# Mutating an antibody Fv against a bacterial cold-shock domain

The target was a bacterial protein containing a cold-shock domain (CSD), a small β-barrel fold known for binding single-stranded nucleic acids. The antibody was modelled against a site made up of exposed aromatic side chains on the strands, a short helical turn and a glycine-rich loop.

Target sequence: MATQSGTVKWFNAERGFGFVVPDDDGADLLVERVDLLEQRDDRLLRQGRRVDFEVVVGAKGPQARRVRRPVDSLDGECFG

Starting Fv: VH: QITLKESGPTLVKPTQTLTLTCTFSGFSLDEIGVGVSWIRQPPGKALEWLASILWNDYKGYNPSLKSRLTVTKDTSKNQVVLTMTNMDPVDTATYYCARIDYEGFDYWGQGTLVTVSS VL: DIQMTQSPSSLSTSVGDRVTITCRASQDIDIYLAWYQQKPGKAPKLLIYDADKLQSGVASRFSGSGSGTDFTFTISSLQPEDVATYFCQQGYGVPVTFGQGTKLEIK

Predicted structure:
């Protein structure tokens, strides 16, 4: 599966799901807490956060899975 | 208080089209993340997923049956309708509708046995 | 399609015994696995979702574990009302697929 990138649209921590807007202009992707690669870290899913993921169509439709921090964000670098 | 019930014919002749209606209460397909699925079980065999329709009108179909299946919803009536064309005796099964949400298929109708024979 | 293989196909054991049923997926399905109980003539009942999470209202003697391709369902102490067929279901990909089931009986 190829890595894709996108931006968290919103995530509801109480219900454990939200949506990601993919960079490729595709439809919004469902994301659930269990889709986080590091499962207790739902701070990655705050509105506007950049994430990397794989897209899989499952029982609940198209979904972002193995959701994780982009590699280039690990040092806090904001400049291109 | 969440309930689902399947209705439609119980006997169908080969080549005819089956139409089943799932009527549900205690939830709405306006609720984000919720859907209704159709699943069948031939006598003595494993369950087979047929189709799902979600709150956002996403529709998923079992690829092996996709050309024969159509699923639609009427949110104001709390109904989901499955149409399956060109019925064959191998399609004899109990047909269920079930609610899907992020926990899985958490509420099921009682099922309706559909027999396909001459 | 993702194939789900259960073992054993049937099991006969005594009240109070620990019961273990396994499910193997033909590919990595992460934790997207559920366990159901089905009694004759009835719709399935969801017991376990996301591999190890107990559904609301389900007795605590039921549990699940595993990830990837190998999953285990356990009844810690079998009760008479637990006579049923148990099966797993993957929700990782479409088509959604189910195991063939394990018929549990009390001897």
């Amino acid at each position: 599966m190829a890595t894709q990138s996108g931006t968290v649209k919103w995530f509801n921590a109480e219900r454990g799901f939200g949506f990601v807007v993919p960079d490729d202009d595709g439809a919004d992707l469902l994301v659930e807490r269990v889709d986080l690669l590091e499962q207790r870290d739902d701070r990655l899913l705050r509105q506007g956060r950049r994430v990397d993921f794989e897209v899989v169509v499952g029982a609940k439709g198209p979904q972002a899975r193995r959701v994780r921090r982009p590699v280039d964000s690990l040092d806090g670098e904001c400049f291109g | 208080q969440i309930t689902l019930k399947e209705s439609g014919p119980t006997l169908v002749k080969p080549t005819q089209t089956l139409t089943l209606t799932c009527t549900f209460s205690g939830f709405s397909l306006d609720e984000i993340g919720v859907g209704v699925s159709w699943i069948r079980q031939p006598p003595g065999k494993a369950l087979e997923w047929l189709a799902s329709i979600l709150w956002n009108d996403y529709k998923g179909y079992n690829p092996s049956l996709k050309s024969r299946l159509t699923v639609t919803k009427d949110t104001s009536k709390n109904q989901v309708v499955l149409t399956m064309t060109n019925m064959d005796p191998v399609d004899t099964a109990t047909y269920y509708c079930a609610r899907i949400d992020y926990e899985g298929f958490d509420y099921w109708g009682q099922g309706t046995l559909v027999t396909v024979s001459s | 399609d993702i194939q789900m293989t259960q073992s054993p196909s049937s099991l006969s054991t005594s009240v109070g015994d620990r019961v273990t049923i396994t499910c193997r997926a033909s590919q990595d399905i992460d934790i997207y696995l559920a366990w159901y109980q089905q009694k004759p003539g009835k719709a399935p009942k969801l017991l376990i979702y996301d591999a190890d999470k107990l559904q609301s209202g389900v007795a605590s003697r039921f549990s699940g574990s595993g990830s990837g391709t190998d999953f285990t369902f356990t009844i810690s102490s079998l009760q008479p009302e637990d006579v049923a067929t148990y099966f797993c279901q993957q929700g990782y990909g479409v088509p959604v697929t189910f195991g063939q089931g394990t018929k549990l009986e009390i001897k």

No binding was measured here, and every structure and outcome is a prediction. Numbering runs sequentially along each chain rather than following an antibody scheme. Binder residues are marked VH or VL, and unmarked residues belong to the target.

In the starting model, the Fv surrounded the target loop from G58 to G61. VH L54, VH Y58, VH I100, VL V94 and VL V96 lay against it, while backbone hydrogen bonds joined VL G91 to A59 and VH Y102 to K60. On one side, VH I32, VH W55 and VH Y102 covered the aromatic pair F17 and F19. On the other, VL I31 and VL Y32 met the helical turn at V34, and VL Y92 rested on V56 and R65.

## VL G93->I

Predicted binding was stronger with VL G93->I, in CDR-L3, and this mutant became the parent sequence. The glycine had only grazed V57 and G58, whereas isoleucine packed against V56, taking that contact over from VL Y92. VL Y32 also gained a hydrogen bond to Q63. The likely benefit was a branched aliphatic side chain covering a hydrophobic strand residue that glycine could not reach.

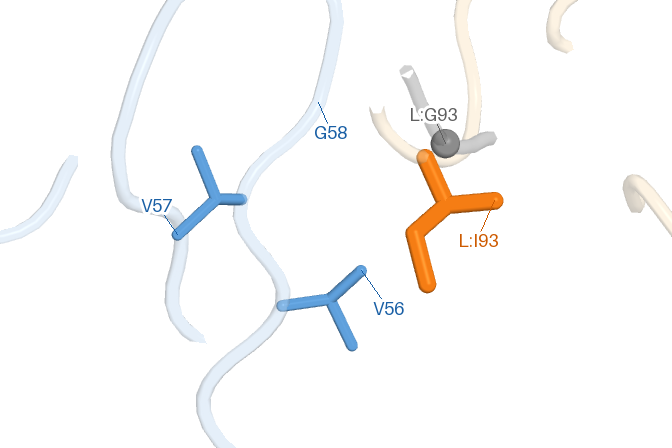
VL G93->I, with the old residue in gray, the new side chain in orange and target V56, V57 and G58 in blue. Dashes in these pictures mark polar contacts in a single prediction; the text counts only contacts that most of the models share.

## VH L54->G

The CDR-H2 mutant VH L54->G ranked worse and was set aside. In the parent sequence the leucine made only light contact with K60 and G61, and glycine kept no consistent contact at all. Even that thin cover over the loop may have been useful, or glycine may have loosened CDR-H2 next to VH W55.

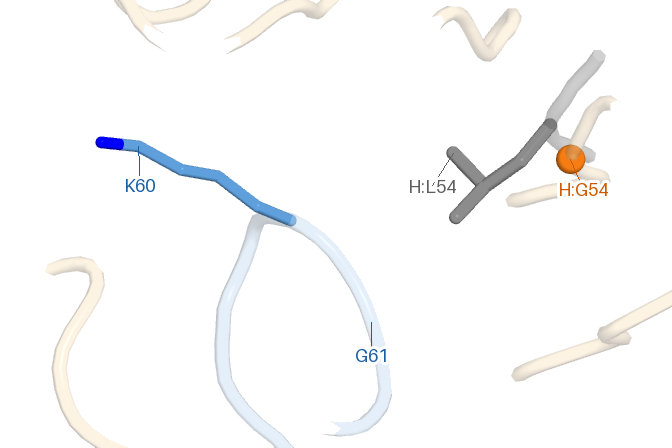
VH L54->G shown with target K60 and G61.

## VL V94->I

VL V94->I, in CDR-L3, left the ranking about the same, so valine stayed. Both residues lay against V57 and G58 and made a main-chain hydrogen bond with the backbone of V57. That bond needs no particular side chain, and the extra carbon apparently found nothing more to do.

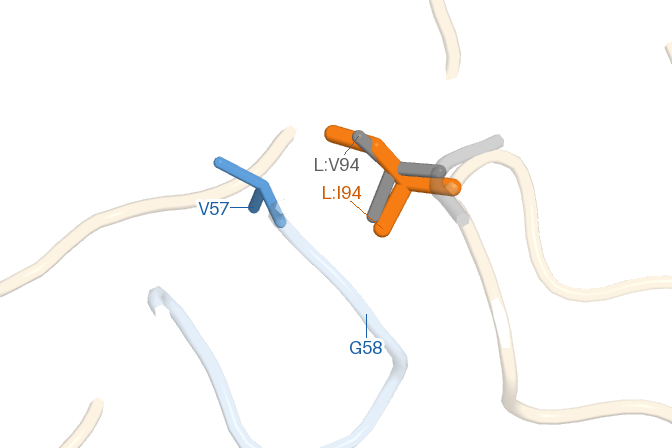
VL V94->I next to target V57 and G58.

## VL G91->M

The calculation disfavored VL G91->M, in CDR-L3, and glycine was kept. Its backbone had been hydrogen-bonded to the backbone of A59. Methionine lost that bond and merely brushed A59 and R65, and the bond from VL Y32 to Q63 went too. A side chain here probably prevented the close approach of the two backbones, and methionine offered little in return.

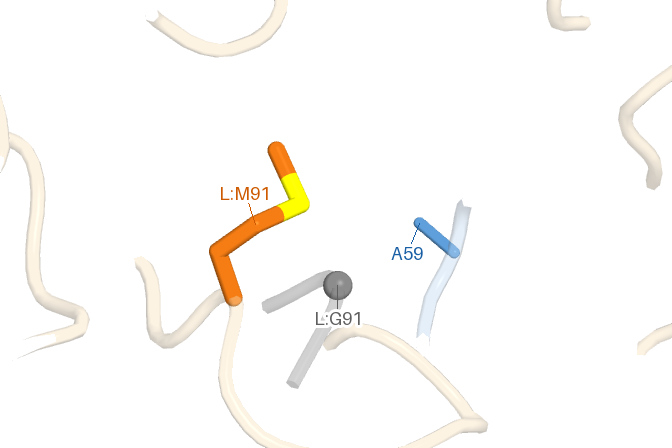
VL G91->M beside target A59.

## VL I93->D

With VL I93->D, predicted binding was weaker, and isoleucine remained in CDR-L3. Aspartate still sat against V56, so the contacts alone did not explain the drop. Plausibly, its short side chain held a charge against a nonpolar surface, where shedding water is costly.

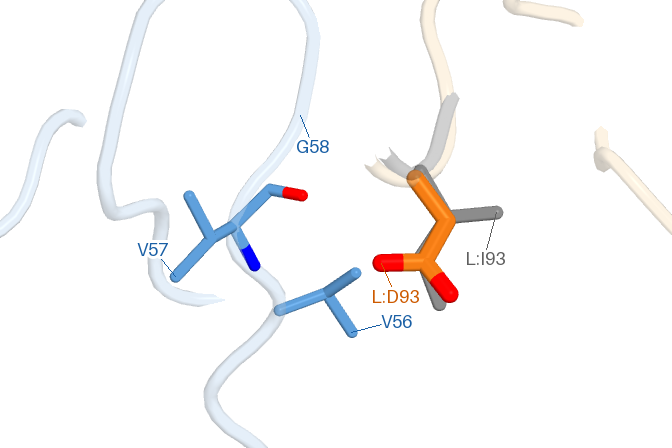
VL I93->D with target V56, V57 and G58.

## VL Y92->F

The calculation was largely indifferent to VL Y92->F, in CDR-L3, and the mutation was not carried forward. Phenylalanine preserved both the packing against R65 and the backbone hydrogen bond to it, suggesting that the tyrosine hydroxyl added little. The bond between VL Y32 and Q63 disappeared without evident cost.

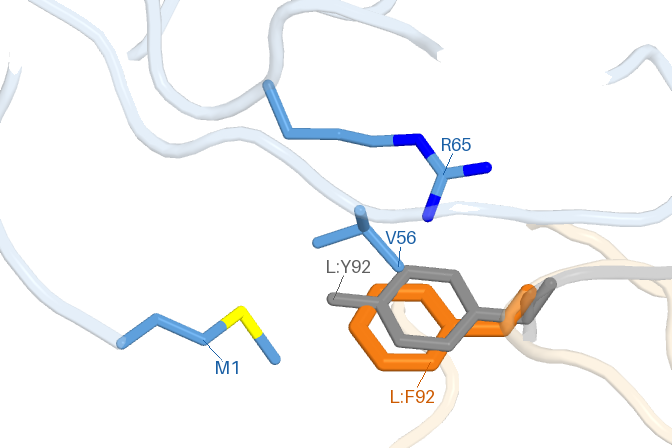
VL Y92->F shown with target V56 and R65.

## VL Y32->Q

VL Y32->Q, in CDR-L1, ranked about level with the parent sequence, which kept its tyrosine. That residue had packed against V34 and R65 and hydrogen-bonded to D35 and Q63, while glutamine retained only the R65 packing. The contacts would have suggested a penalty. Perhaps these hydrogen bonds were worth little more than the bonds to water that could replace them.

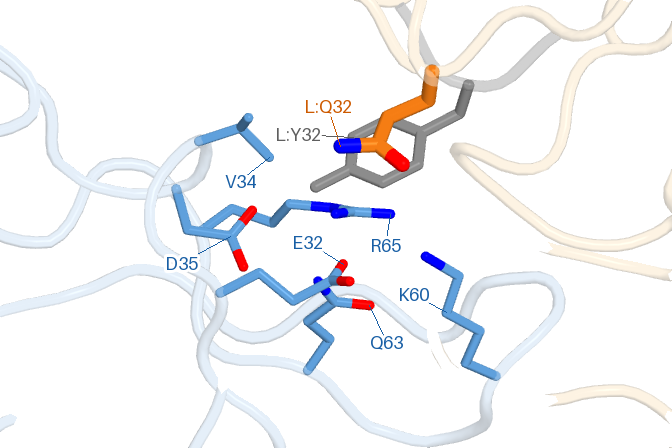
VL Y32->Q among target V34, D35, Q63 and R65.

## VL V96->M

The CDR-L3 mutation VL V96->M was disfavored by the calculation and dropped. Methionine touched A59 as valine had, but the interface shifted elsewhere. VH Y102 lost its hold on F17 and its backbone bond to K60, and VL Y32 lost its bond to Q63. New packing of VH I32 on F17 and VH L54 on K60, and a salt bridge from VL D28 to R66, did not compensate. The longer side chain may have changed how the target loop sat between the two domains.

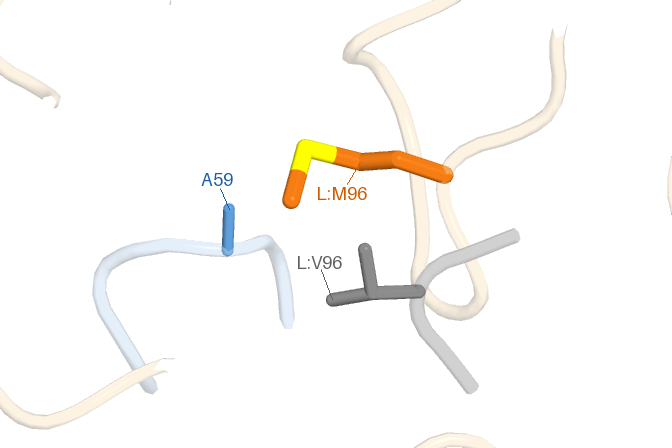
VL V96->M next to target A59.

## VH Y102->L

VH Y102->L, in CDR-H3, ranked better and joined VL I93 in the parent sequence. Leucine kept the contact with F17 and the backbone hydrogen bond to K60, and it also reached L30. Its branched, nonpolar end seems to have fitted the patch formed by F17 and L30 better than a flat ring with a polar tip.

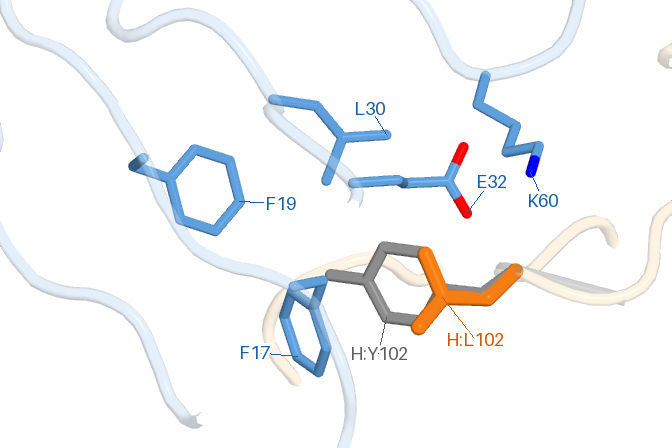
VH Y102->L with target F17, L30 and K60.

## VL Y32->N

Predicted binding hardly changed with VL Y32->N, so tyrosine again stayed in CDR-L1. Asparagine gave up V34, D35 and Q63 and only skimmed R65. Elsewhere, VH L54 replaced VH I100 against K60, and VL D50 no longer lay near the like-charged E32, which may have offset some of the loss. Together with the glutamine mutant, this suggested that the ring was dispensable in these backgrounds despite its many contacts.

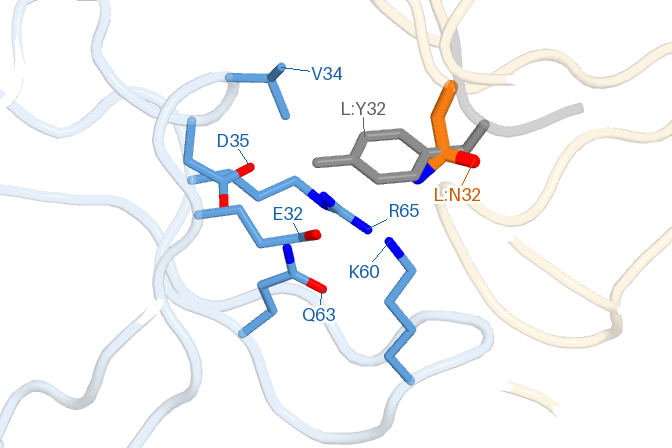
VL Y32->N among target E32, V34, D35, Q63 and R65.

## VH L102->N

VH L102->N weakened predicted binding, and CDR-H3 kept its leucine. Asparagine preserved the backbone bond to K60 and added a hydrogen bond to the backbone of R15, but it left F17 and L30. Among other shifts, VH I32 picked up F17, VH D101 gained a backbone bond to K60, and VL Y32 lost Q63. The new polar contacts apparently could not replace hydrophobic cover at this position.

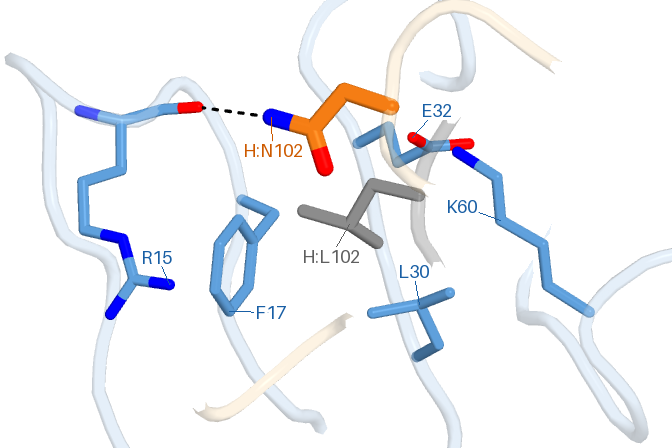
VH L102->N with target R15, F17, L30 and K60.

## VL G91->R

The CDR-L3 mutant VL G91->R ranked much like the parent sequence and was not adopted. Like methionine, arginine lost the backbone bond to A59, but it formed a salt bridge with E32, albeit close to the positive R65. VH L102 lost L30 and its bond to K60, and VL Y32 lost Q63, while VH I32 gained contacts with R15 and F17 and VH L54 with K60. The salt bridge and the new VH contacts probably paid for the disruption, with nothing left over.

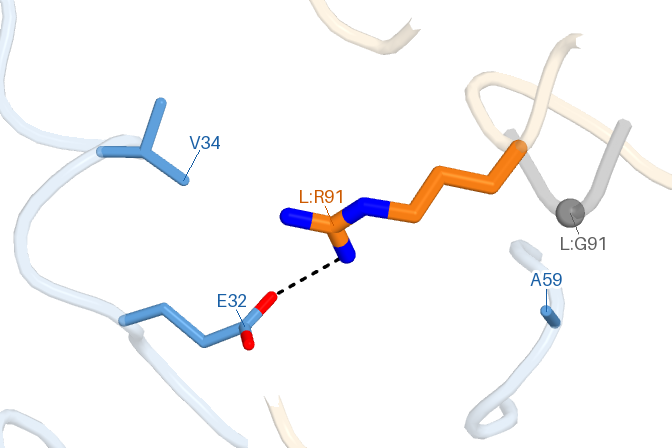
VL G91->R shown with target E32, V34 and A59.

## VL I93->E

VL I93->E made little difference to predicted binding, and isoleucine was retained in CDR-L3. Glutamate packed against V56 as well. Since aspartate had ranked worse and glutamate did not, negative charge alone was unlikely to be the problem here. The extra methylene of glutamate may have supplied nonpolar contact while letting the carboxylate reach solvent.

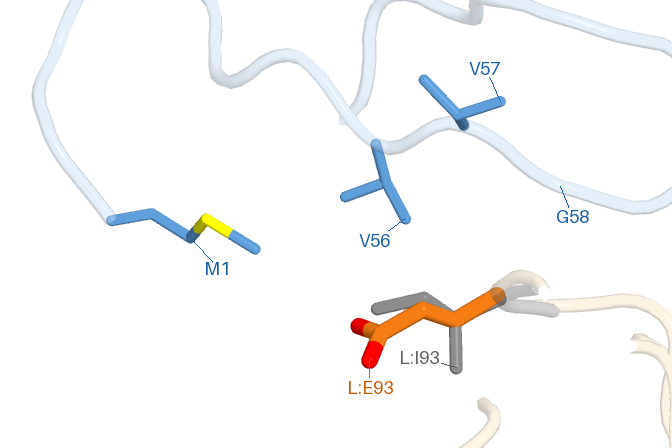
VL I93->E beside target V56, V57 and G58.

## VH W55->Y

The calculation neither favored nor disfavored VH W55->Y, in CDR-H2, so tryptophan stayed. Either ring packed against F19, suggesting that the smaller aromatic was enough. VL D50 again moved away from E32, without any evident gain.

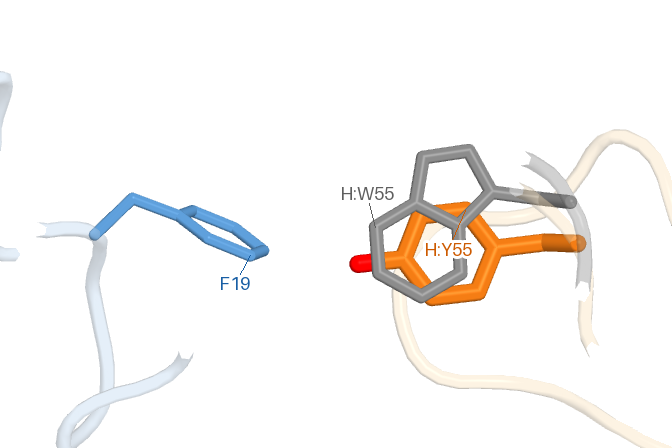
VH W55->Y next to target F19.

## VL D30->S

VL D30->S, in CDR-L1, was favored by the calculation and carried forward. Both aspartate and serine made only glancing contact with V34. The change appeared at nearby VL Y32, which gained a hydrogen bond to E32 and packed against both E32 and D35. Removing a negative charge near these acidic residues may have let CDR-L1 settle closer. Given how well VL Y32 had tolerated replacement, reduced repulsion could have mattered as much as its new contacts.

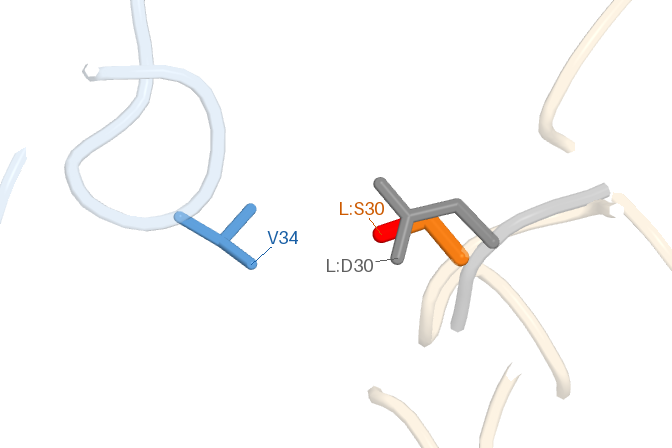
VL D30->S beside target V34.

## VL G93->I + VH Y102->L + VL D30->S

The best design combined VL G93->I + VH Y102->L + VL D30->S. It ranked far better than the starting Fv, and its interface was predicted with confidence.

Final Fv: VH: QITLKESGPTLVKPTQTLTLTCTFSGFSLDEIGVGVSWIRQPPGKALEWLASILWNDYKGYNPSLKSRLTVTKDTSKNQVVLTMTNMDPVDTATYYCARIDLEGFDYWGQGTLVTVSS VL: DIQMTQSPSSLSTSVGDRVTITCRASQDISIYLAWYQQKPGKAPKLLIYDADKLQSGVASRFSGSGSGTDFTFTISSLQPEDVATYFCQQGYIVPVTFGQGTKLEIK

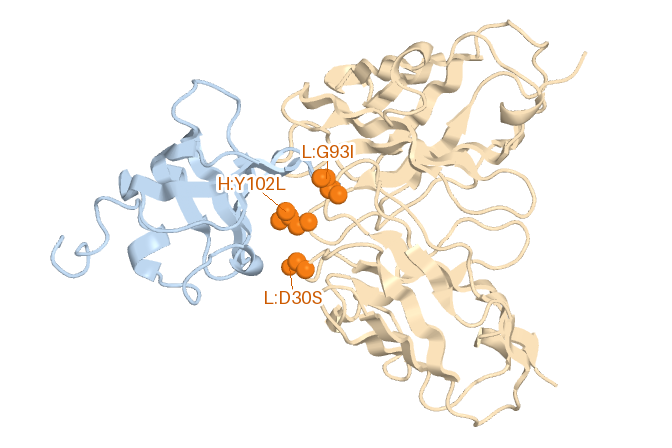
The final complex, with the target in pale blue, the Fv in pale orange and the side chains that differ from the start as orange spheres.

## What the predictions favor against this target

The predictions favored aliphatic side chains on two hydrophobic patches: leucine at VH 102 against F17 and L30, and isoleucine at VL 93 against V56, although glutamate was tolerated there. Near the acidic E32 and D35, they preferred neutral serine to aspartate at VL 30.

Around the target loop, they favored keeping a close fit, with glycine at VL 91 and valine at VL 96 against A59, the backbone of VL 94 paired with V57, and leucine at VH 54. Either aromatic tested served at VH 55 against F19 and at VL 92 against R65, and VL 32 accepted smaller amides.

The changes to avoid, by these calculations, were a short polar or charged side chain on either hydrophobic patch, loss of the side chain at VH 54, and extra bulk beside A59 without enough new interaction to pay for it.